# Fitting a minibinder to a DUF551 protein

The starting design is a 91-residue helical minibinder, and its target is a DUF551 domain-containing protein from Lachnospiraceae. All structures and outcomes here are computed predictions, untested by experiment.

Target sequence: MNTLEKILEEIKRIEDEYCYEVHSPMFCMGTCSMAADVKEIIYSHMKEISDDGWIPVDERLPEVPEGTEYDNCPEFNVTIKGASKATTLKYAPDGTWFDDSGEVYNVMAWQPLPEPYRPEEG

Starting binder: SEEEDEEELSEEDRKTVDKIVAEIAKKIKKYFKEVGEDDDDEVKEVIEKYEKLRAAISDIDNSEEAVAAIIAFLRRVFLLFARAVARKESS

Predicted starting complex, target first:
Amino acid sequence: MNTLEKILEEIKRIEDEYCYEVHSPMFCMGTCSMAADVKEIIYSHMKEISDDGWIPVDERLPEVPEGTEYDNCPEFNVTIKGASKATTLKYAPDGTWFDDSGEVYNVMAWQPLPEPYRPEEG
Amino acid sequence: SEEEDEEELSEEDRKTVDKIVAEIAKKIKKYFKEVGEDDDDEVKEVIEKYEKLRAAISDIDNSEEAVAAIIAFLRRVFLLFARAVARKESS
């Protein structure tokens, strides 16, 4: 577990502590507001530390709006548990990784797809 | 023979942690300014100590020690800000 992951865990403990006590709702909201921005800063730099571009599913999952239809779910490069090669799968807001046939897979890590190559630029 | 898992900070980890501390310090200052508490003596003291944390981290080789140092200041900062937000509700 790297240094940034440890910091994130401790921030979460602070949030639980300050929101668990008999503090006002505004006190809790203040803690969570600042903590969210601090965590976002840390997250943005964790990708620099993980320089292979893969995001473990334990660290973060893609954001997909609730109610997104399956055909419109975003697609990502994924490492399926036990597979020897990366592939692409869609991710649904309910937490499932699936292919065009609807089959569900156990994913270990994901990364955004690059933009497609565009040869007509001239 | 090796005490691996000692979790020493690599050169790249040090640079990343330094950037994070600087960005957090800027965000903290902005938050306290927005709630009108940037002139509070406790707030000024905590922000000054947090900015000095960058220099202190350059001398810390142990990952857990660096984490503890950062968290000690964040805990104090979160407390002060939560109090400031709660005070605005009551006034």
């Amino acid at each position: 577990m790297n240094t940034l992951e440890k910091i994130l865990e401790e921030i979460k403990r602070i949030e639980d502590e300050y929101c668990y006590e008999v503090h006002s709702p505004m006190f809790c909201m203040g803690t969570c507001s600042m903590a969210a921005d601090v965590k976002e800063i840390i997250y943005s730099h964790m990708k620099e530390i993980s320089d292979d571009g893969w995001i473990p599913v334990d660290e973060r999952l893609p954001e997909v709006p609730e109610g997104t239809e399956y055909d419109n779910c975003p697609e990502f490069n994924v490492t399926i548990k036990g597979a020897s090669k990366a592939t692409t799968l869609k991710y649904a807001p309910d937490g499932t990784w699936f292919d065009d046939s609807g089959e569900v897979y156990n994913v270990m890590a994901w990364q955004p797809l690059p933009e497609p190559y565009r040869p007509e630029e001239g | 023979s090796e005490e691996e898992d000692e979790e020493e900070l690599s050169e790249e980890d040090r640079k990343t942690v330094d950037k994070i501390v600087a960005e957090i310090a800027k965000k903290i200052k902005k938050y306290f300014k927005e709630v009108g508490e940037d002139d509070d003596d406790e707030v000024k003291e905590v922000i000054e100590k947090y900015e000095k944390l960058r220099a202190a981290i350059s001398d810390i080789d142990n990952s857990e020690e660096a984490v503890a140092a950062i968290i000690a200041f964040l805990r104090r900062v979160f407390l002060l800000f939560a109090r400031a937000v709660a005070r605005k509700e009551s006034s």

The binder lays its first and third helices against the target's helices. On helix 1, Ile20, Ile24 and Tyr31 follow the target from His45 back to Ser33. On helix 3, Leu74 and Phe78 meet a hydrophobic patch around the target's Ile11, while Arg75 pairs with the target's Glu17.

Each round makes swaps in the parent, the best design so far. Swapped residues always belong to the binder, and the partners they touch belong to the target.

## Round 1: Arg75Ile, Phe78Val, Phe81His

Arg75 forms a salt bridge with Glu17, Phe78 nestles among Ile11, Ile14, Tyr18, Met34, Ala35 and Val38, and Phe81 covers Gly30 and Met34. This variant's predicted binding is far weaker than the parent's. No reliable pose emerges, though shrinking Phe78 plausibly leaves a cavity.

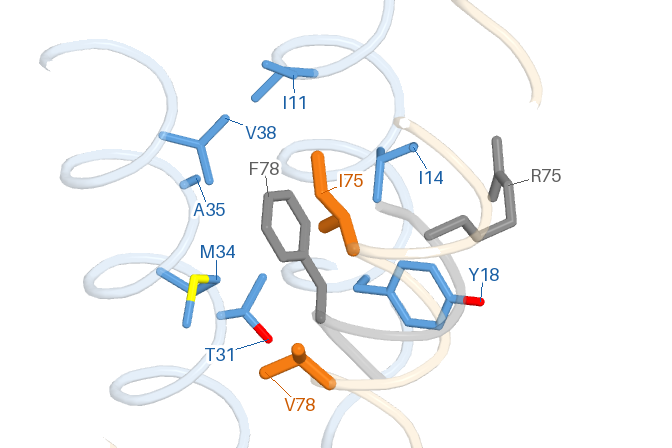
Phe78Val and Arg75Ile near the target's Ile14, Tyr18 and Met34, with old side chains gray, new ones orange and target residues blue. The close-ups each come from a single predicted structure, whose polar contacts are dashed; some don't hold up in repeat predictions, and the text doesn't count them.

## Round 2: Ile20Arg, Tyr31Lys, Val67Tyr

Ile20 rests against Leu4, Ile41, Ile42 and His45, Tyr31 hydrogen-bonds to Ser33 and Asp37, and Val67 touches Thr3, Lys6 and Ile7. Modelled binding is greatly diminished. The binder's placement is uncertain, but burying arginine among greasy side chains could be costly.

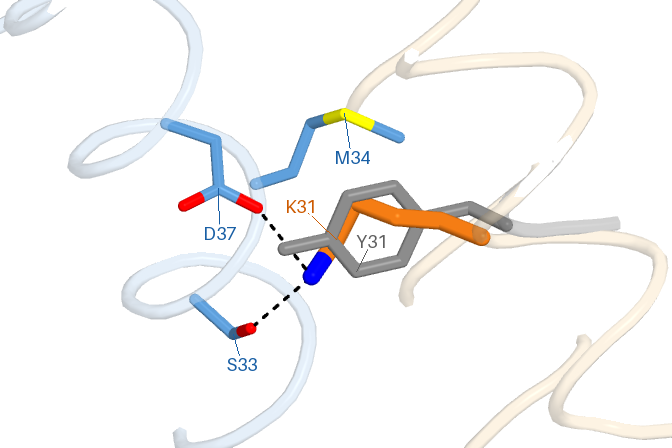
Tyr31Lys beside the target's Ser33, Met34 and Asp37.

## Round 3: Glu64Met, Phe78Ala, Arg83Leu

Glu64 pairs with Lys6, Phe78 fills the hydrophobic patch, and Arg83 grazes Phe27. Under these swaps, the interface is expected to become much weaker. There is no trustworthy pose to inspect, and losing either the charge pair or the ring might contribute.

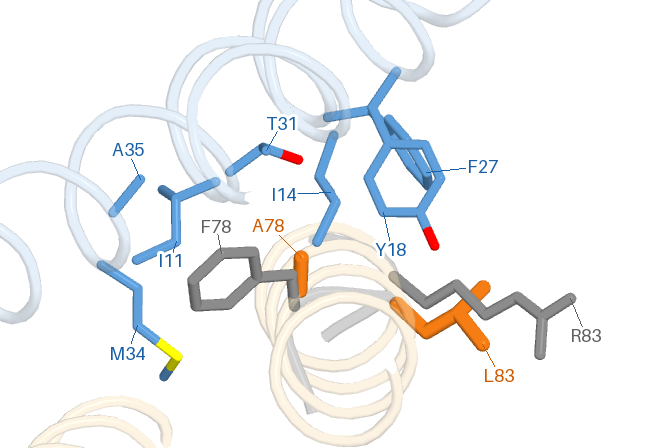
Phe78Ala and Arg83Leu, overlaid on the parent's pose, near the target's Tyr18, Phe27 and Met34.

## Round 4: Leu74Lys, Glu89Leu

Leu74 contacts Ile11, and Glu89 leans on Met26. The variant's computed binding falls far below the parent's. Its contacts cannot be read reliably, but lysine's charge probably suits the nonpolar surface around Ile11 poorly.

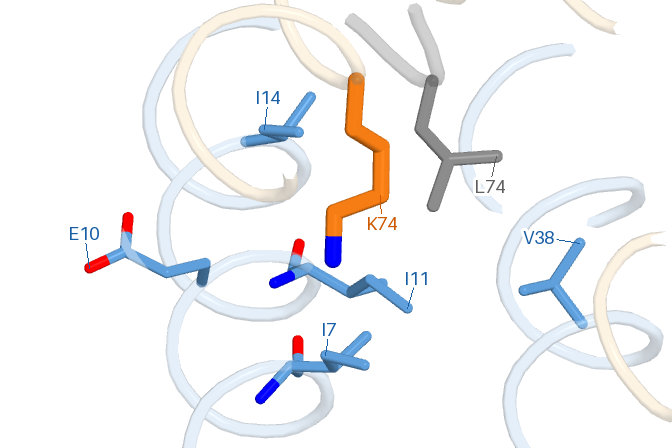
Leu74Lys, overlaid on the parent's pose, near the target's Ile7, Ile11 and Val38.

## Round 5: Phe78Ala, Glu89Arg

These swaps replace the central ring and the glutamate beside Met26. Predicted binding drops sharply, leaving no dependable pose. Every variant with a smaller residue at 78 has fared this way, suggesting that bulk matters, although that swap never comes alone.

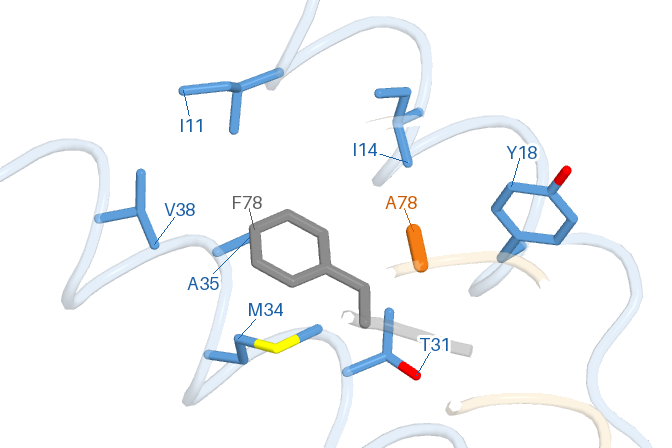
Phe78Ala among the target's Ile11, Ile14, Met34 and Val38.

## Round 6: Lys27Arg, Arg75Leu

Lys27 lies against Ile41. Arg75, besides pairing with Glu17, touches Ile14 and makes a backbone hydrogen bond with Tyr18. The modelled interface becomes much weaker. Arg27 gains a salt bridge to Asp37, while Leu75 touches Ile14 and Tyr18 without arginine's polar links, whose loss may outweigh that gain.

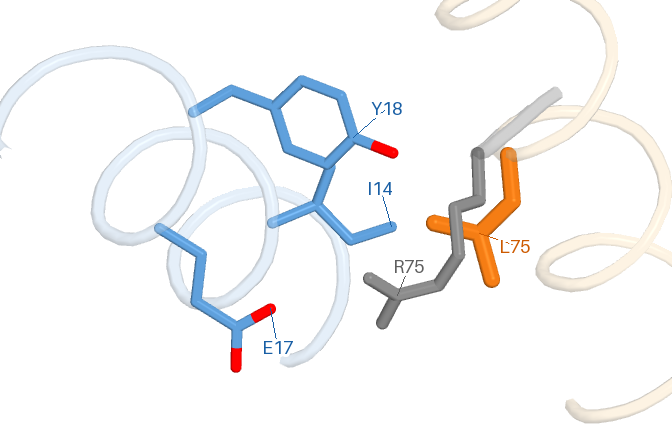
Arg75Leu beside the target's Ile14, Glu17 and Tyr18.

## Round 7: Ile24Leu, Val67Ile, Arg75Tyr

Ile24 meets Val38 and Ile41, Val67 sits by Ile7, and Arg75 reaches Glu17. This variant is predicted to bind far more weakly than the parent. No clear pose is available to explain why, though tyrosine cannot replace arginine's charge.

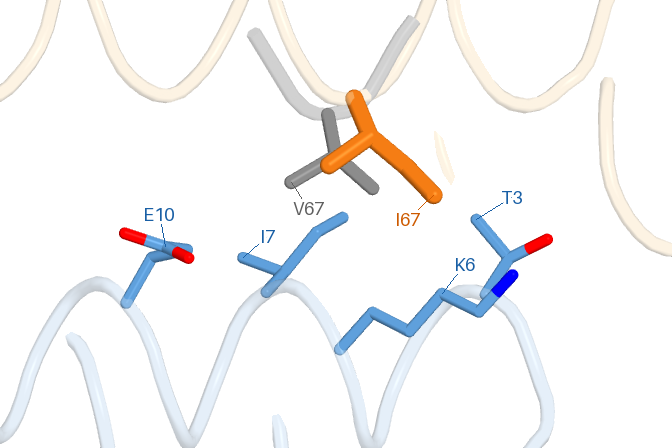
Val67Ile near the target's Thr3, Lys6 and Ile7.

## Round 8: Ile57Val, Ser63Ala

Ile57, on helix 2, has no consistent target contact, while Ser63 hydrogen-bonds to Thr3. Computed binding is greatly reduced. Ala63 only brushes Thr3, and the binder's Phe78 loses Ile11 and Val38. The serine hydroxyl may help position helix 3.

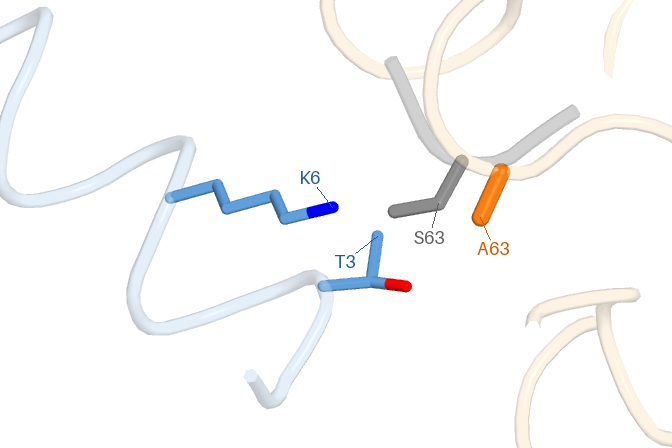
Ser63Ala beside the target's Thr3 and Lys6.

## Round 9: Ile71Met, Arg75Met

Ile71 sits on Ile7 and Glu10, a turn away from Arg75 and its salt bridge. The predicted interface weakens greatly. Met71 shifts to Glu10 and Ile11, and Met75 keeps only Ile14. Again, the missing positive charge is a possible cause.

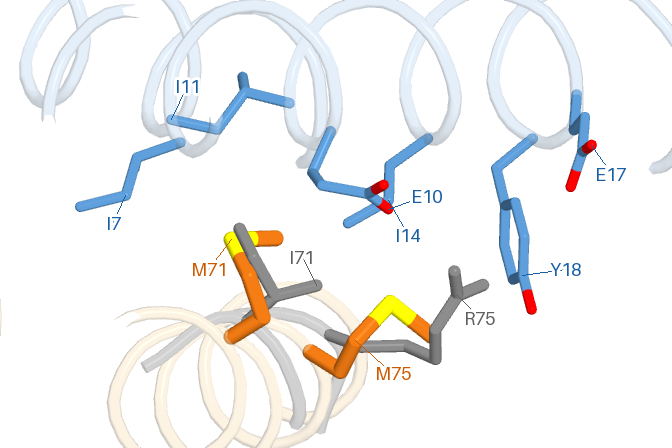
Ile71Met and Arg75Met along the target's Ile7, Glu10, Ile14 and Glu17.

## Round 10: Ile20Thr, Phe78Tyr, Leu79Lys

Ile20 lies by Ile41, Phe78 reaches across to Val38, and Leu79 touches Tyr18 and Phe27. Modelled binding is far weaker than the parent's. Thr20 loses Ile41, Tyr78 loses Val38, and Lys79 trades its packing for a backbone hydrogen bond with Tyr18. Added polarity seems to erode the hydrophobic fit.

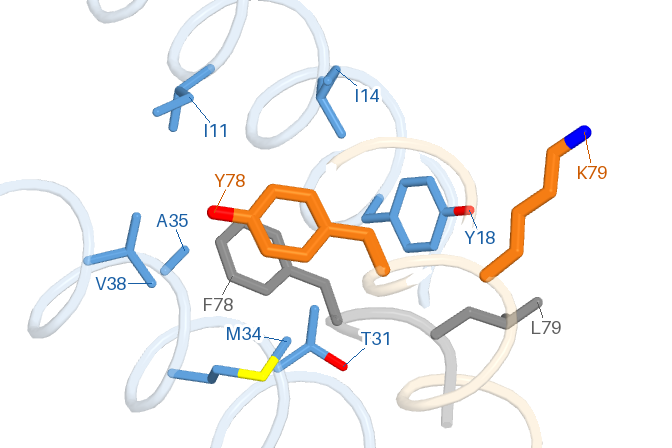
Phe78Tyr and Leu79Lys near the target's Tyr18, Met34 and Val38.

## Round 11: Lys19Glu, Ile71Thr, Phe81Tyr

Lys19 touches His45, Ile71 meets Ile7 and Glu10, and Phe81 covers Gly30 and Met34. Predicted binding is essentially unaffected, and the parent stays. The new residues keep those partners, and Glu19 adds a hydrogen bond to His45. Polarity appears tolerable where packing survives.

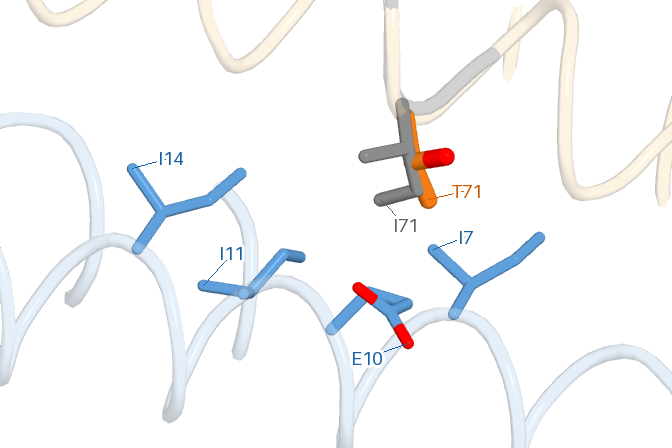
Ile71Thr beside the target's Ile7 and Glu10.

## Round 12: Glu64Phe, Ala82Leu, Glu89Ala

Glu64 pairs with Lys6, Ala82 tucks against Phe27, and Glu89 contacts Met26. The interface is expected to become much weaker. With the pose unresolved, crowding by Leu82 and loss of the salt bridge are only possibilities.

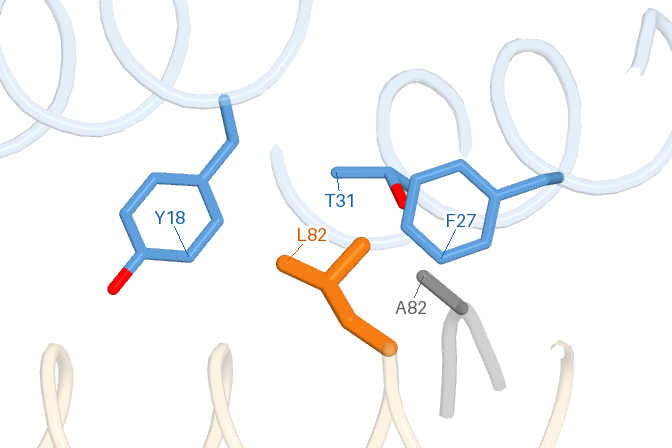
Ala82Leu near the target's Tyr18, Phe27 and Thr31.

## Round 13: Ser63Asp, Ala86Phe

Ser63 hydrogen-bonds to Thr3, and Ala86 rests on Phe27. This variant's computed binding is weaker than the parent's. Asp63 keeps the hydrogen bond and adds a salt bridge to Lys6, but Phe86 finds no stable partner. The bulky ring may disturb helix 3, where Phe78 loses Ile11 and Val38.

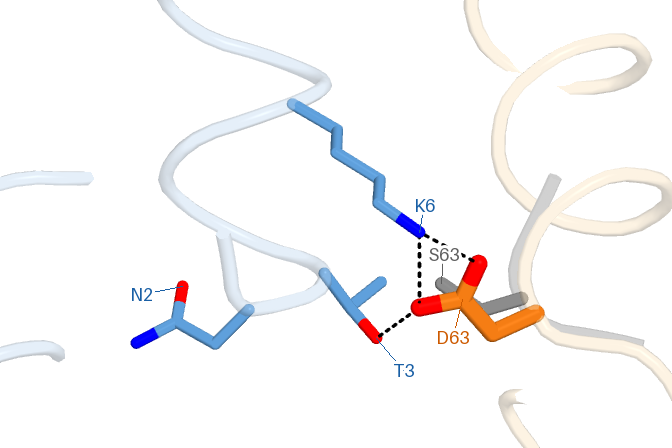
Ser63Asp beside the target's Asn2, Thr3 and Lys6.

## Round 14: Leu74Ile, Val85Gln, Glu89Asp

Leu74 meets Ile11, Val85 covers Met26 and Gly30, and Glu89 also touches Met26. Modelled binding is sharply diminished. Ile74 retains Ile11, but Gln85 merely skims valine's partners and Asp89 grazes Ser24. The end of helix 3 probably needs closer nonpolar contact.

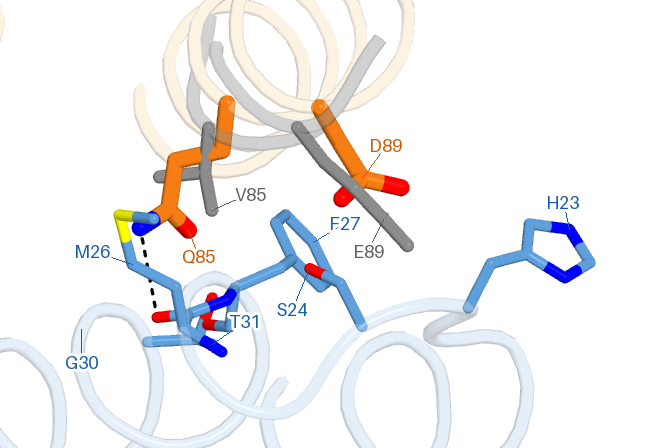
Val85Gln and Glu89Asp near the target's Ser24, Met26 and Gly30, with the parent overlaid on the new pose.

## Round 15: Phe32Tyr, Ser63Ala

Phe32 lightly touches Met34, and Ser63 bonds to Thr3. The predicted interface becomes much weaker. Tyr32 makes no lasting contact, and Ala63 scarcely reaches Thr3. The echo of round 8 points toward the lost hydrogen bond, without isolating it.

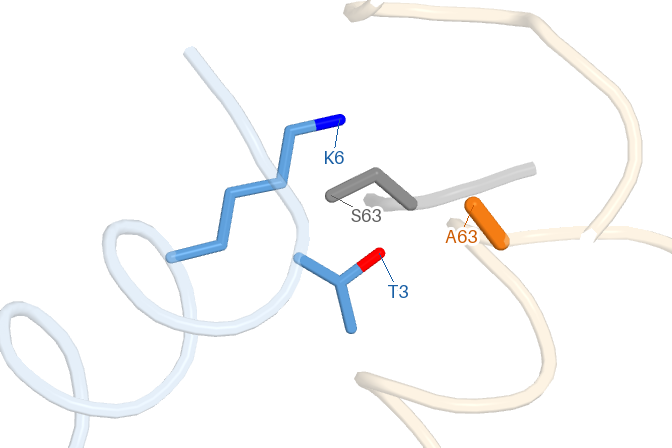
Ser63Ala with the target's Thr3 and Lys6.

## Round 16: Glu12Arg, Ala82Gly

Glu12, on helix 1, has no regular partner, while Ala82 touches Phe27. Predicted binding is stronger than the parent's, so both swaps carry forward. Arg12 brushes Ile49 and Asp52, and Gly82 grazes Phe27 and Thr31. The binder's Ile28 and Phe32 now meet Met34, and its Ile70 meets Ile7. A better charge match near Asp52, or closer seating allowed by glycine, could be responsible.

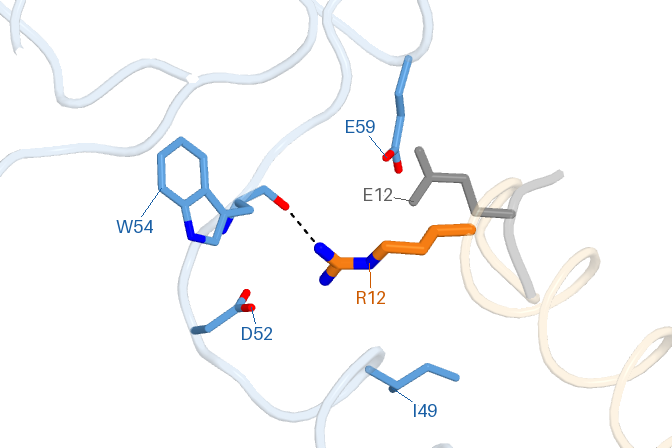
Glu12Arg near the target's Ile49, Asp52, Trp54 and Glu59.

## Round 17: Asp13Glu, Glu23Tyr, Glu89Ala

Asp13 hardly reaches Thr3 and Ile49, Glu23 touches Ile41 and hydrogen-bonds to His45, and Glu89 contacts Met26. Computed binding is enhanced, making this the new parent. Glu13 hydrogen-bonds to Thr3's side chain and backbone and rests against Ile49. Tyr23 lies on Ile41 and His45 without the old hydrogen bond, and Ala89 keeps Met26. Longer reach and aromatic packing may both help.

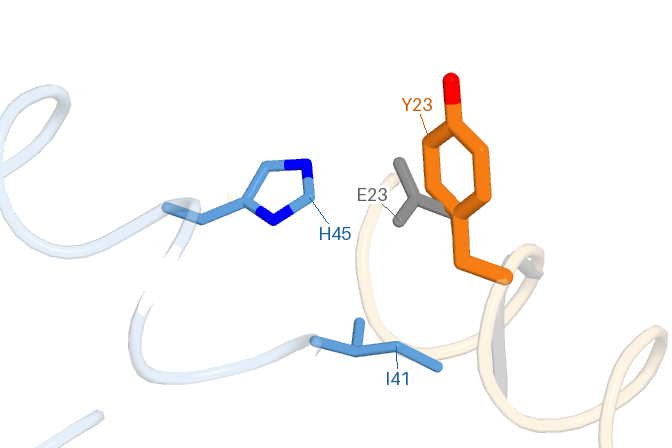
Glu23Tyr beside the target's Ile41 and His45.

## Round 18: Lys19Gln, Tyr31Phe, Val77Phe

In this parent, Lys19 pairs with Glu48, Tyr31 hydrogen-bonds to Asp37 and Ser33's backbone, and Val77 touches Met34. The interface is expected to weaken greatly. Gln19 turns to His45 and Phe77 keeps Met34, but Phe31 has no settled contact, suggesting that tyrosine's hydroxyl holds the ring in place.

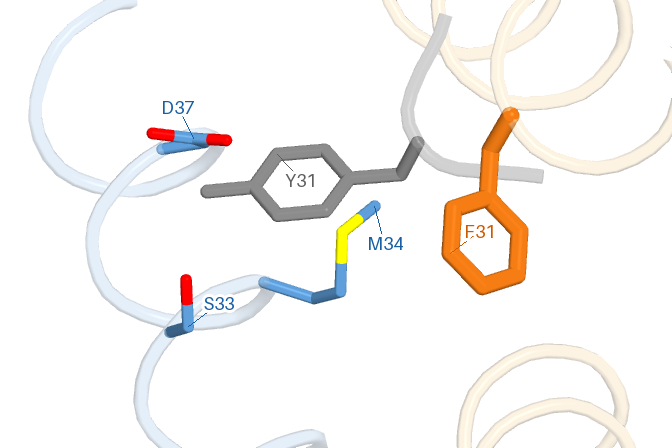
Tyr31Phe near the target's Ser33, Met34 and Asp37.

## Round 19: Thr16Asn, Lys27Tyr

Thr16 touches His45 and Ile49 and hydrogen-bonds to Glu48, while Lys27 now lies against Asp37. Modelled binding is weaker than the parent's. Tyr27 contacts Asp37 and Ile41, but Asn16 retains only Ile49, and the binder's Lys19 loses its salt bridge. Letting go of Glu48 may explain the decline.

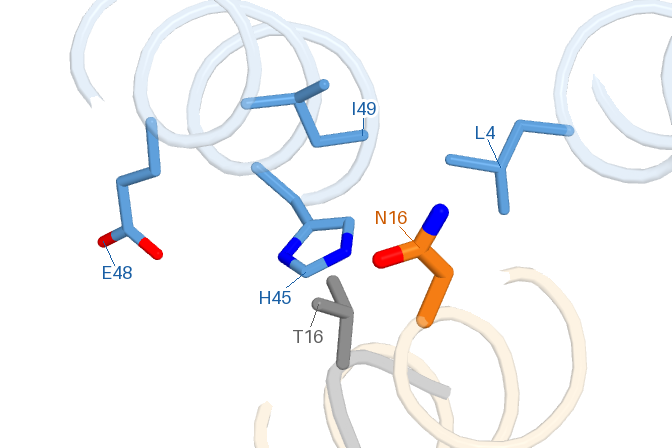
Thr16Asn near the target's His45, Glu48 and Ile49.

## What this target wants

The best design comes from round 17 and is predicted to bind far better than the start. It carries Glu12Arg, Asp13Glu, Glu23Tyr, Ala82Gly and Glu89Ala.

Final binder: SEEEDEEELSERERKTVDKIVAYIAKKIKKYFKEVGEDDDDEVKEVIEKYEKLRAAISDIDNSEEAVAAIIAFLRRVFLLFGRAVARKASS

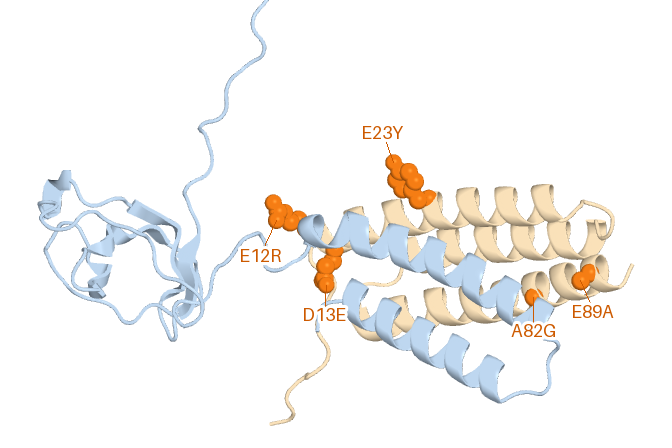
The final complex, with the target pale blue, the binder pale orange and side chains changed from the start as orange spheres.

The predictions favor a hydrophobic face on binder helix 3, where Leu74, Phe78, Leu79 and Val85 cover the target's Ile11, Met26, Phe27, Met34 and Val38. Small residues seem to suit binder positions 82 and 86, opposite Phe27. On helix 1, Ile20, Tyr23 and Ile24 supply nonpolar and aromatic surface around the target's Ile41.

Around that core, they favor matched polar pairs, named binder first: Glu13 and Ser63 with Thr3, Thr16 and Lys19 with Glu48, Tyr31 with Ser33 and Asp37, and Arg75 with Glu17.

Because the swaps come in groups, each preference is an inference. Together, the predictions argue against shrinking the binder's Phe78, putting charges into its hydrophobic face, removing the charge of Arg75, or stripping the hydroxyls from Tyr31 and Ser63.